Swaps in a minibinder against an Aspergillus luciferase domain-containing protein

Target sequence: MTSTAIYERRIAAGETTSFMTEDIDTLLGNLKRERATVGPHYVPILDTSFYALATRNSDIIKLAESKLELHANAIFLATESLVHRTDTTRRLQGECVHIHRLKDYSLHMVLSAVDCKKVFDAGWGQRHAFSGVTIPKVLTGGRGIDLPSEYVLIYAPRTEEEVTLVMGLIMASVRYLSGAEVQ

Starting binder, the first lead: MTTLEQIAEALKNNDLKAIYEKSREKLLEIQRIAYEEGDEERAQKEAEALLKVLIDGVKSEEQIETIRDAIAI

Predicted starting complex, target first:
Amino acid sequence: MTSTAIYERRIAAGETTSFMTEDIDTLLGNLKRERATVGPHYVPILDTSFYALATRNSDIIKLAESKLELHANAIFLATESLVHRTDTTRRLQGECVHIHRLKDYSLHMVLSAVDCKKVFDAGWGQRHAFSGVTIPKVLTGGRGIDLPSEYVLIYAPRTEEEVTLVMGLIMASVRYLSGAEVQ
Amino acid sequence: MTTLEQIAEALKNNDLKAIYEKSREKLLEIQRIAYEEGDEERAQKEAEALLKVLIDGVKSEEQIETIRDAIAI
Repeated sequence: MTSTAIYERRIAAGETTSFMTEDIDTLLGNLKRERATVGPHYVPILDTSFYALATRNSDIIKLAESKLELHANAIFLATESLVHRTDTTRRLQGECVHIHRLKDYSLHMVLSAVDCKKVFDAGWGQRHAFSGVTIPKVLTGGRGIDLPSEYVLIYAPRTEEEVTLVMGLIMASVRYLSGAEVQ
Repeated sequence: MTTLEQIAEALKNNDLKAIYEKSREKLLEIQRIAYEEGDEERAQKEAEALLKVLIDGVKSEEQIETIRDAIAI
């Protein structure tokens, strides 16, 4: 069982906002997940939905090669002002989320502390192995990156309904990091 | 030999296949510790130890690319 204590402390300190919509919150509760075994799952609409989200919200996000994972496209905050919006967005150099394509199709993203707790309690994710760790520039192909404690791994969706849920989490990530409306 | 010692040896010997496979093996162990055992503190310590071994041992761009592919941040 993944511990949520770090997020509980952040929530107690005032980080109380969820960025999930009510329908996605409900869907998360309906689709609680057994996590005893996680294997690779590919649902093709995940890729098309991921790219469509960036196109649909081009004023706030864009696609570019991940600064964290070789040969992966990632959703980034689109403008310099968004990249420098908060300490968290600066530490991530604007990167919000990428799909672990060609491996297990899990997703790596940043969520608010409230949403991390909700996701973990529902069995949909865990802390990324390197969350809270500084990755030196020799391993990032550029600048070093300080990964925040809310950098999480979301398990690969197995059905189109689960893709809907995961896309809702991606939108929550973008809302959290950008402070903007996401469609 | 521990998985970390095997990674260090692979870096020393420039064994790209072993660098990839053993780093993947260690990452999966770290994920298991956090997910199945619920020991986030130990998982983070093991992740930091993995990074230290990789940083200390890496000698070439080819090894760097292999490592980045294996650890998939």

Nothing here is measured: structures and binding effects alike are computational predictions.

1. Is G38N/Q44S predicted to improve, impair or maintain binding? It likely maintains it, and the current lead stays. In a binder loop, N38 gains contact with target T2 and a hydrogen bond to the S3 backbone. In binder helix 3, S44 gives up glutamine's faint contact with target R127, G132 and V133, while L51 leaves target I135. Gains and losses may cancel.

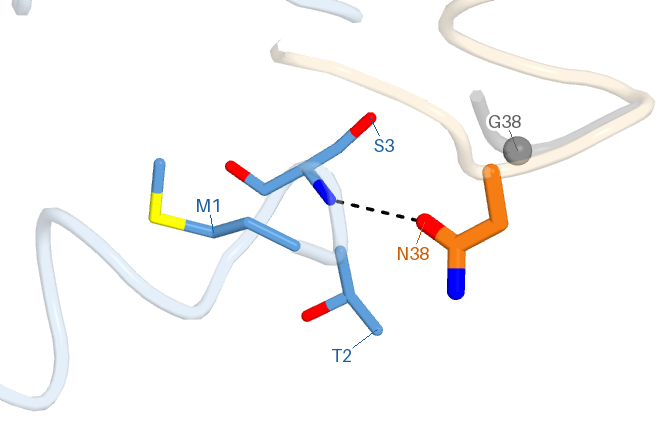
G38N, with the old residue in gray, the new one in orange and target M1, T2 and S3 in blue. Throughout, dashed lines are the polar contacts of just the one model drawn; the text counts only contacts that most of the models share.

2. If you try R68E, what predicted outcome would you anticipate? A decline. In binder helix 4, R68 lies against target L70, L139 and T140 and hydrogen-bonds to the L139 and T140 backbones. Glutamate only touches T140, and binder E65 loses target L70. The shorter, acidic side chain cannot donate those hydrogen bonds, which probably contributes.

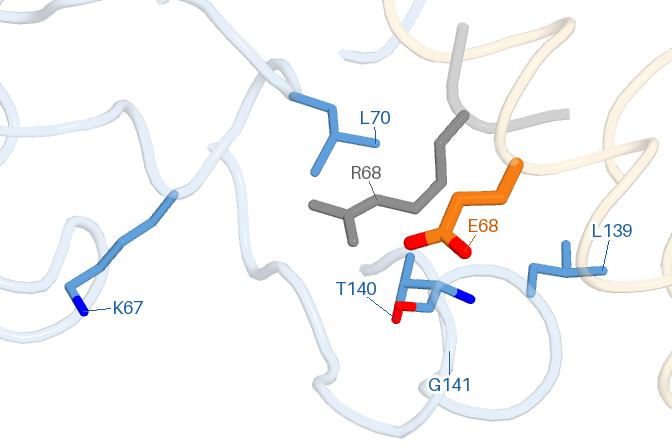
R68E beside target K67, L70, L139, T140 and G141.

3. In the model, does I73K tighten or loosen the complex? It loosens it greatly. I73, the binder's last residue, nestles among target L68, F130, I135 and L147, while its backbone hydrogen-bonds to H108, H128 and Y151. The lysine variant cannot be placed reliably, so its contacts are unknown, but a charge plausibly suits this greasy pocket poorly.

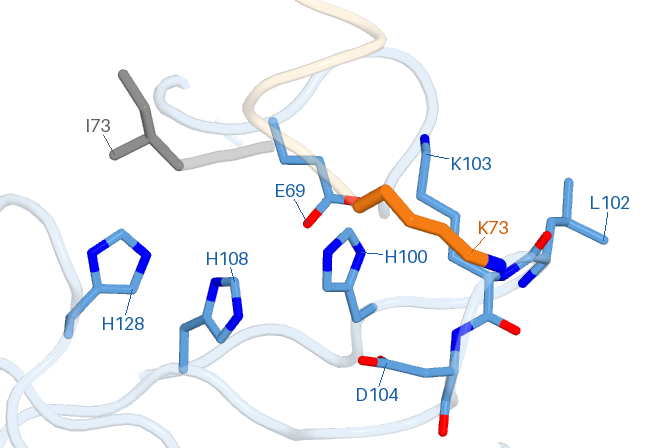
I73K laid onto the earlier design's pose, near target H100, K103, H108 and H128.

4. Does L51G gain or lose predicted affinity relative to the current lead? It loses a great deal. L51 reaches from binder helix 3 to target F130 and I135; with glycine, the binding arrangement is uncertain. Removing the side chain presumably empties a hydrophobic contact, and glycine's flexibility may also destabilize the helix.

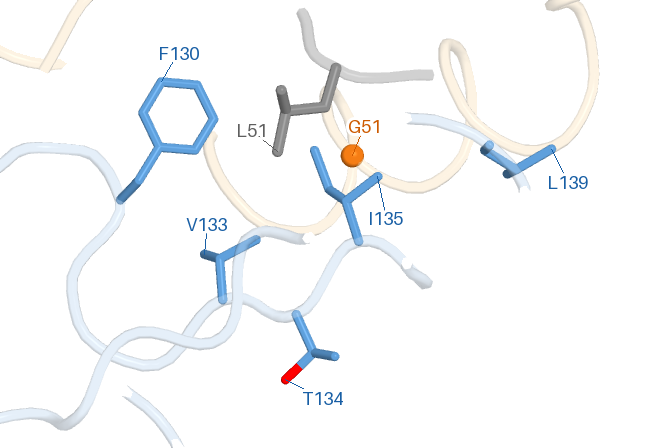
L51G with target F130, V133, T134, I135 and L139.

5. Is Q44R/A72K expected to bind more tightly or more loosely than the current lead? More loosely. Binder position 44 still only grazes the target. Near the binder's end, A72 rests against target H100, whereas K72 touches L68 and E69 and hydrogen-bonds to H100 through its backbone. Binder D69 loses its salt bridge to target K103. Added positive charge near target R127 and K103 may be unfavorable, though neither swap is tested alone.

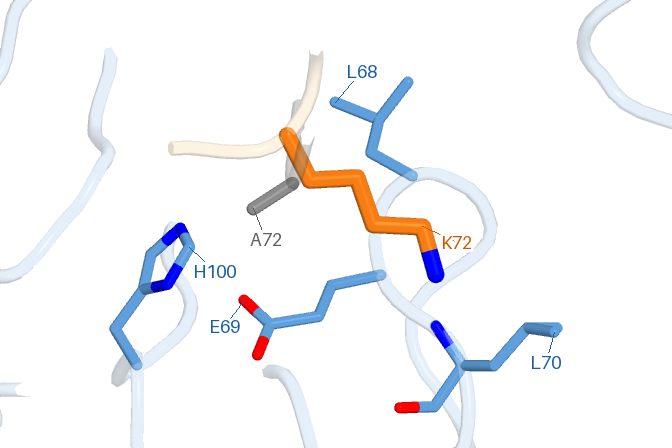
A72K beside target L68, E69, L70 and H100.

6. Is G38Y/Q44L predicted to bind more tightly than the current lead? No, it is essentially unchanged. Where glycine makes no lasting contact, binder Y38 lies along target M1, T2 and S3 and hydrogen-bonds to the M1 backbone. Binder L44 only skims the surface, and R68 loses its hydrogen bond to target T140. Extra contact with the tip of the target chain seems to bring little net benefit.

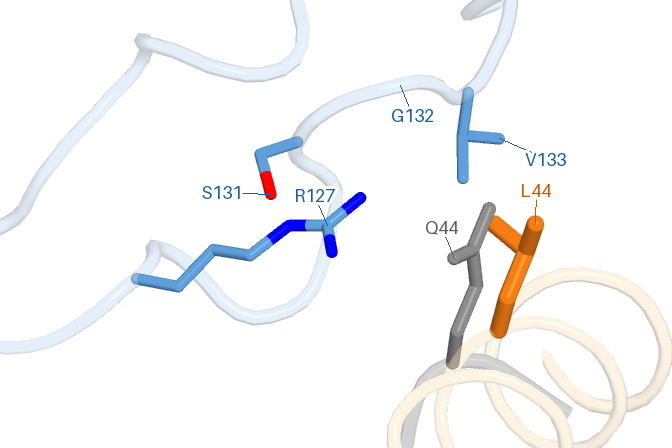
Q44L with target R127, S131, G132 and V133.

7. Is R68Y likely to improve, impair or maintain modelled binding? It likely impairs it. Tyrosine touches target L68, L70, T140 and I145 and hydrogen-bonds to the K67 backbone, but lacks arginine's bonds to L139 and T140. Target V138 trades binder I64 for I55, and target I135 trades binder L51 for I71. As with glutamate, the missing backbone bonds are a plausible cause.

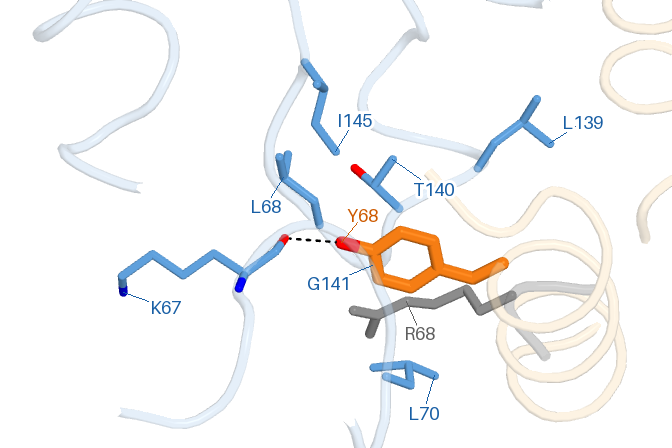
R68Y among target K67, L68, L70, L139, T140 and I145.

8. What would you expect D69Y/I73S to do to computed binding? It declines. In the current lead, D69 forms a salt bridge with target K103, and I73 fills the pocket beside target F130. The variant has no dependable placement. Losing either the charge or the hydrophobic bulk could matter, and the effects cannot be separated.

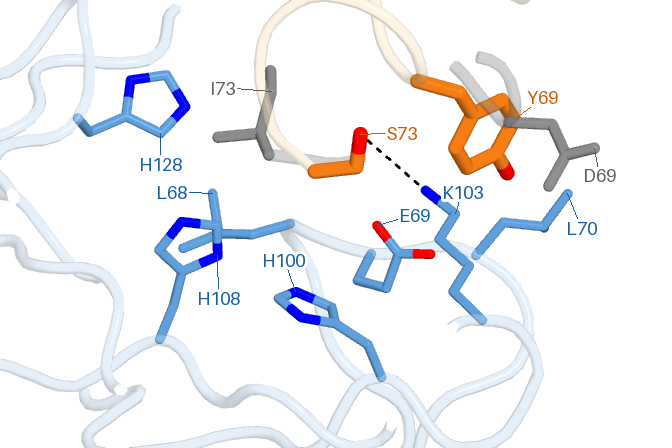
D69Y/I73S with target L68, H100, K103, H108 and H128.

9. Does E36K tighten or loosen the modelled complex? Neither; it is about the same, and the swap is not kept. In binder helix 2, E36 only brushes target M1, and lysine finds no lasting partner. The position probably lies too far toward the edge for its charge to matter.

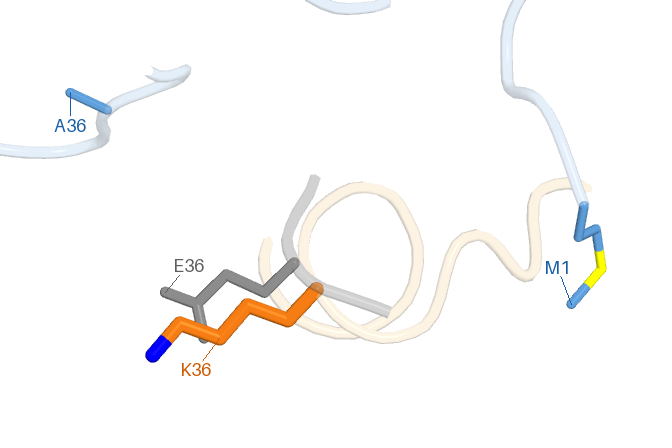
E36K near target M1 and A36.

10. Does L27K lose or gain predicted affinity? It gains a great deal and becomes the current lead. In binder helix 2, K27 keeps leucine's contact with target F130 and adds A129. Binder R24 now meets target K103, although binder L51 loses target I135. Lysine's long hydrocarbon stem may cover this surface while its charged tip stays in water, but such modest changes do not fully explain the size of the gain.

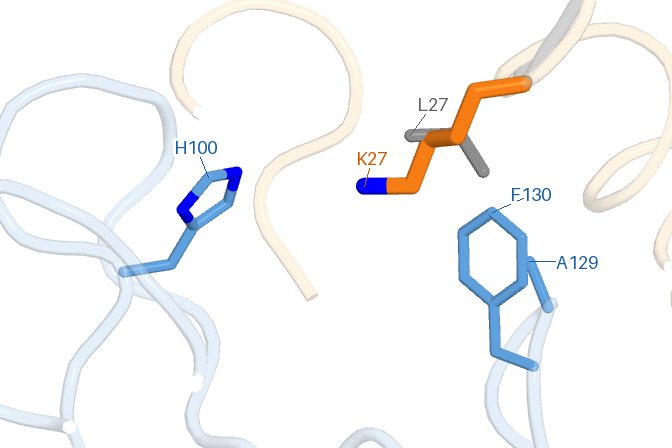
L27K beside target H100, A129 and F130.

11. Is I64F predicted to bind more tightly or more loosely than the current lead? Far more loosely. Both side chains reach target V138 from binder helix 4. The losses appear elsewhere: binder R24 leaves target K103, binder Y35 leaves target A36, and binder Q31 loses its backbone hydrogen bond to target Q126. The bulky ring may shift how the whole binder sits.

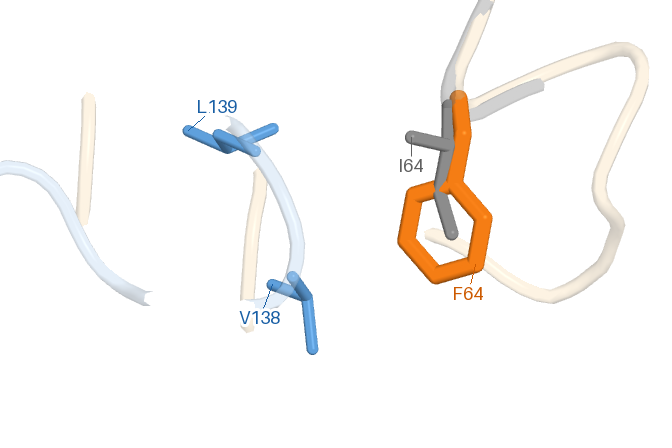
I64F with target V138 and L139.

12. Does R24M/L51M bind more tightly than the current lead in the model? No, predicted binding is weaker. Binder M51 adds target I135 and P136 to its F130 contact, and binder L54 reaches target L139. However, M24 loses target K103, binder Q44 leaves target V133, and hydrogen bonds from binder Q31 to target Q126 and binder R68 to target T140 disappear. These losses apparently outweigh the added hydrophobic contact; either swap could be responsible.

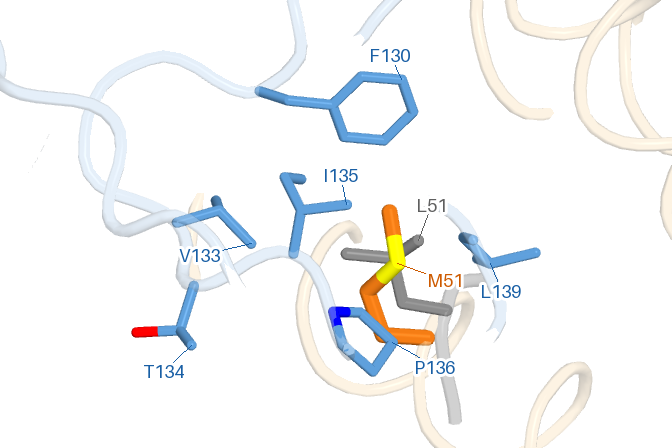
L51M among target F130, I135, P136 and L139.

13. Would you estimate that L51I/D69E improves, impairs or maintains predicted binding? It likely maintains it, so the current lead stays. Binder I51 keeps target F130 and adds P136. Binder E69 exchanges the salt bridge with target K103 for contact with L70 and a hydrogen bond to H71, while binder Y20 bonds to K103 instead. Binder Q31 and Q44 each lose a contact. The exchanges appear to balance.

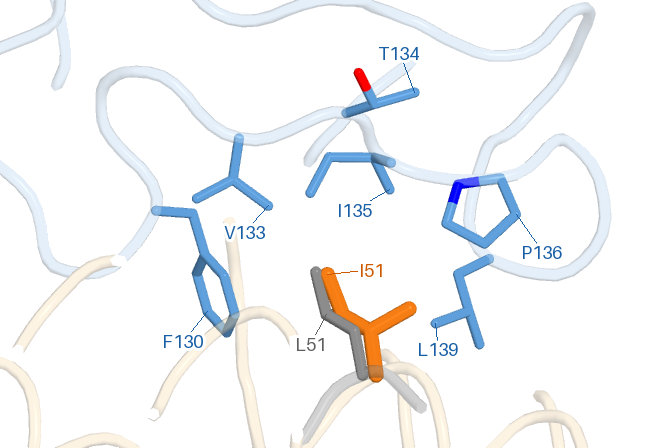
L51I with target F130, V133, I135 and P136.

14. If you try Y35E/I64Q, what do you anticipate for modelled binding? A decline. In binder helix 2, Y35 touches target A36, Q126 and Y155 and hydrogen-bonds to the A36 backbone. E35 keeps only Q126 of these, adding a salt bridge to target R35. Binder Q64 still meets target V138, while binder R24, Q31 and E48 lose contacts. A polar amide beside valine may be costly, but so may the change at 35.

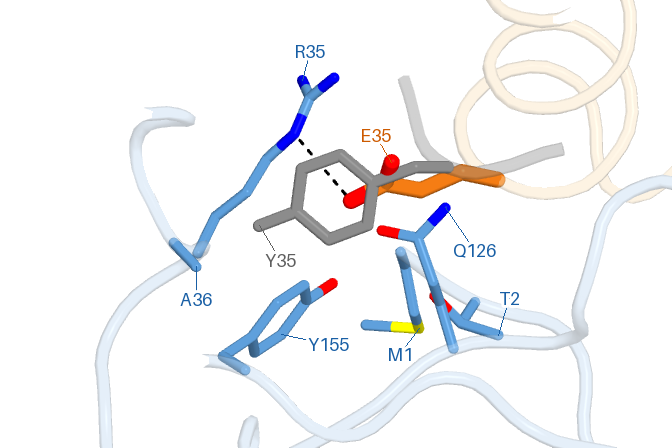
Y35E near target R35, A36, Q126 and Y155.

15. In the model, does R68N/I73Y tighten or loosen the complex? It loosens it greatly. Binder N68 hydrogen-bonds to the backbones of target L68 and L70 rather than K67, L139 and T140. Binder Y73 sits outside isoleucine's pocket, against target H100, K103 and D104, without the backbone bonds to H108, H128 and Y151. Both anchors appear disrupted, and new contacts, including a salt bridge from binder E40 to target R9, do not compensate.

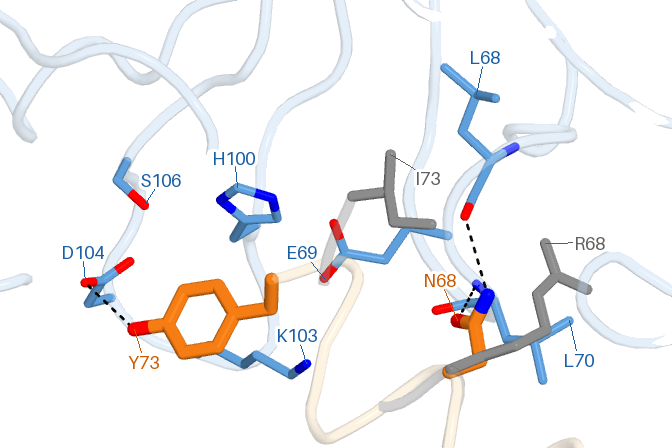
R68N/I73Y, with the old binder laid onto the new pose, near target L68, L70, H100, K103 and D104.

16. Does Y35N/Q44E gain or lose computed affinity? It gains, and becomes the current lead. Binder N35 leaves target A36 and Y155 for T2 and R127, keeps Q126, and hydrogen-bonds with the S3 and R127 backbones. Binder E44 replaces a hydrogen bond to target G132 with a salt bridge to R127, and binder E40 moves from R127 to target I6 and R9. This polar network plausibly outweighs losses at binder R24 and Q31, though neither swap can be credited alone.

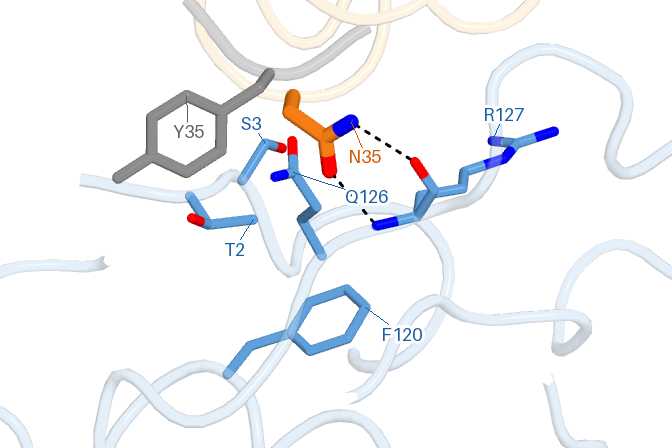
Y35N, with the old binder laid onto the new pose, beside target T2, S3, F120, Q126 and R127.

17. Is I30V/I73L expected to bind more tightly or more loosely than the current lead? More tightly, and both swaps are kept. In binder helix 2, V30 touches target A129 just as isoleucine does. Binder L73 retains target L68, F130 and I135 and the backbone bonds to H108 and Y151. Binder I67 gains target L139. A subtly better fit is possible, but the contacts do not reveal which swap helps.

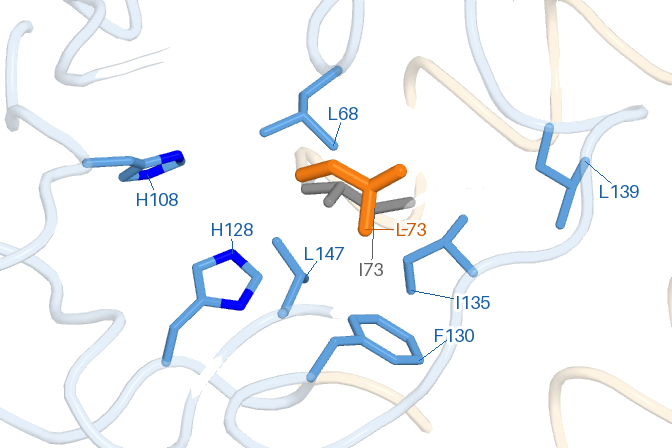
I73L among target L68, H108, H128, F130, I135, L139 and L147.

18. Is A34G/E65F predicted to bind more tightly than the current lead? No, it is essentially unchanged, and neither swap is kept. Binder position 34, in helix 2, only grazes target S3 and R127 with either residue. In helix 4, F65 meets target L70 as glutamate does. Neither finds a new partner, which may explain the tie.

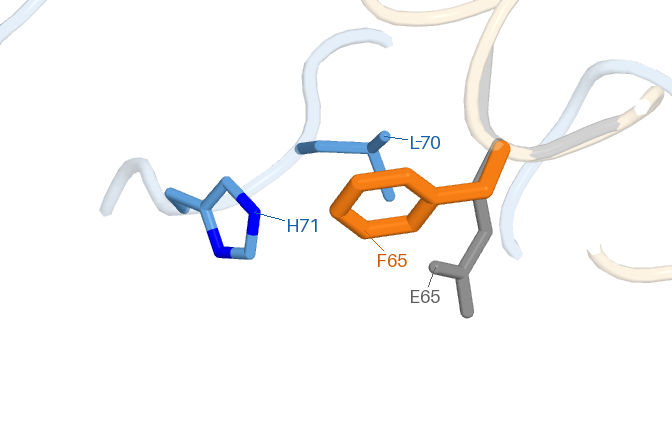
E65F beside target L70 and H71.

The best design overall is variant 17, which carries L27K/I30V/Y35N/Q44E/I73L. Its predicted binding is far better than that of the start, and its interface is modelled with confidence.

Final sequence: MTTLEQIAEALKNNDLKAIYEKSREKKLEVQRIANEEGDEERAEKEAEALLKVLIDGVKSEEQIETIRDAIAL

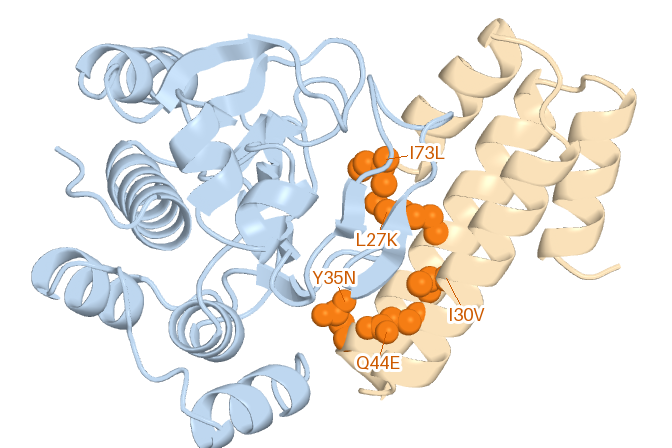
The final complex, with the target in pale blue, the binder in pale orange and side chains that differ from the start as orange spheres.

The predictions favor a binder that surrounds target F130 and follows the hydrophobic stretch from I135 to L139. Binder A47, L50, L51, I71 and L73 meet F130, while I55, I64 and I67 cover target V138 and L139. Position 73 suits leucine or isoleucine, with its backbone bonded to target H108 and Y151. Position 51 also favors a branched hydrophobic side chain, and 64 does best with isoleucine.

Around that core, the models favor lysine at binder position 27, lying across target A129 and F130, and arginine at 68, reaching the target backbone near L139. Binder N35 and E44 are favored as a pair around target R127. Swaps tried at binder positions 34, 36, 38 and 65, mostly in pairs, make little difference.

The predictions argue against lysine at binder position 73, glycine at 51, phenylalanine at 64, and glutamate or tyrosine at 68. Serine or tyrosine at 73, asparagine at 68 and glutamine at 64 are also suspect, though each appears only alongside another swap. Added contacts alone do not ensure better predicted binding, especially when the pocket residue or the arginine's backbone bonds are lost.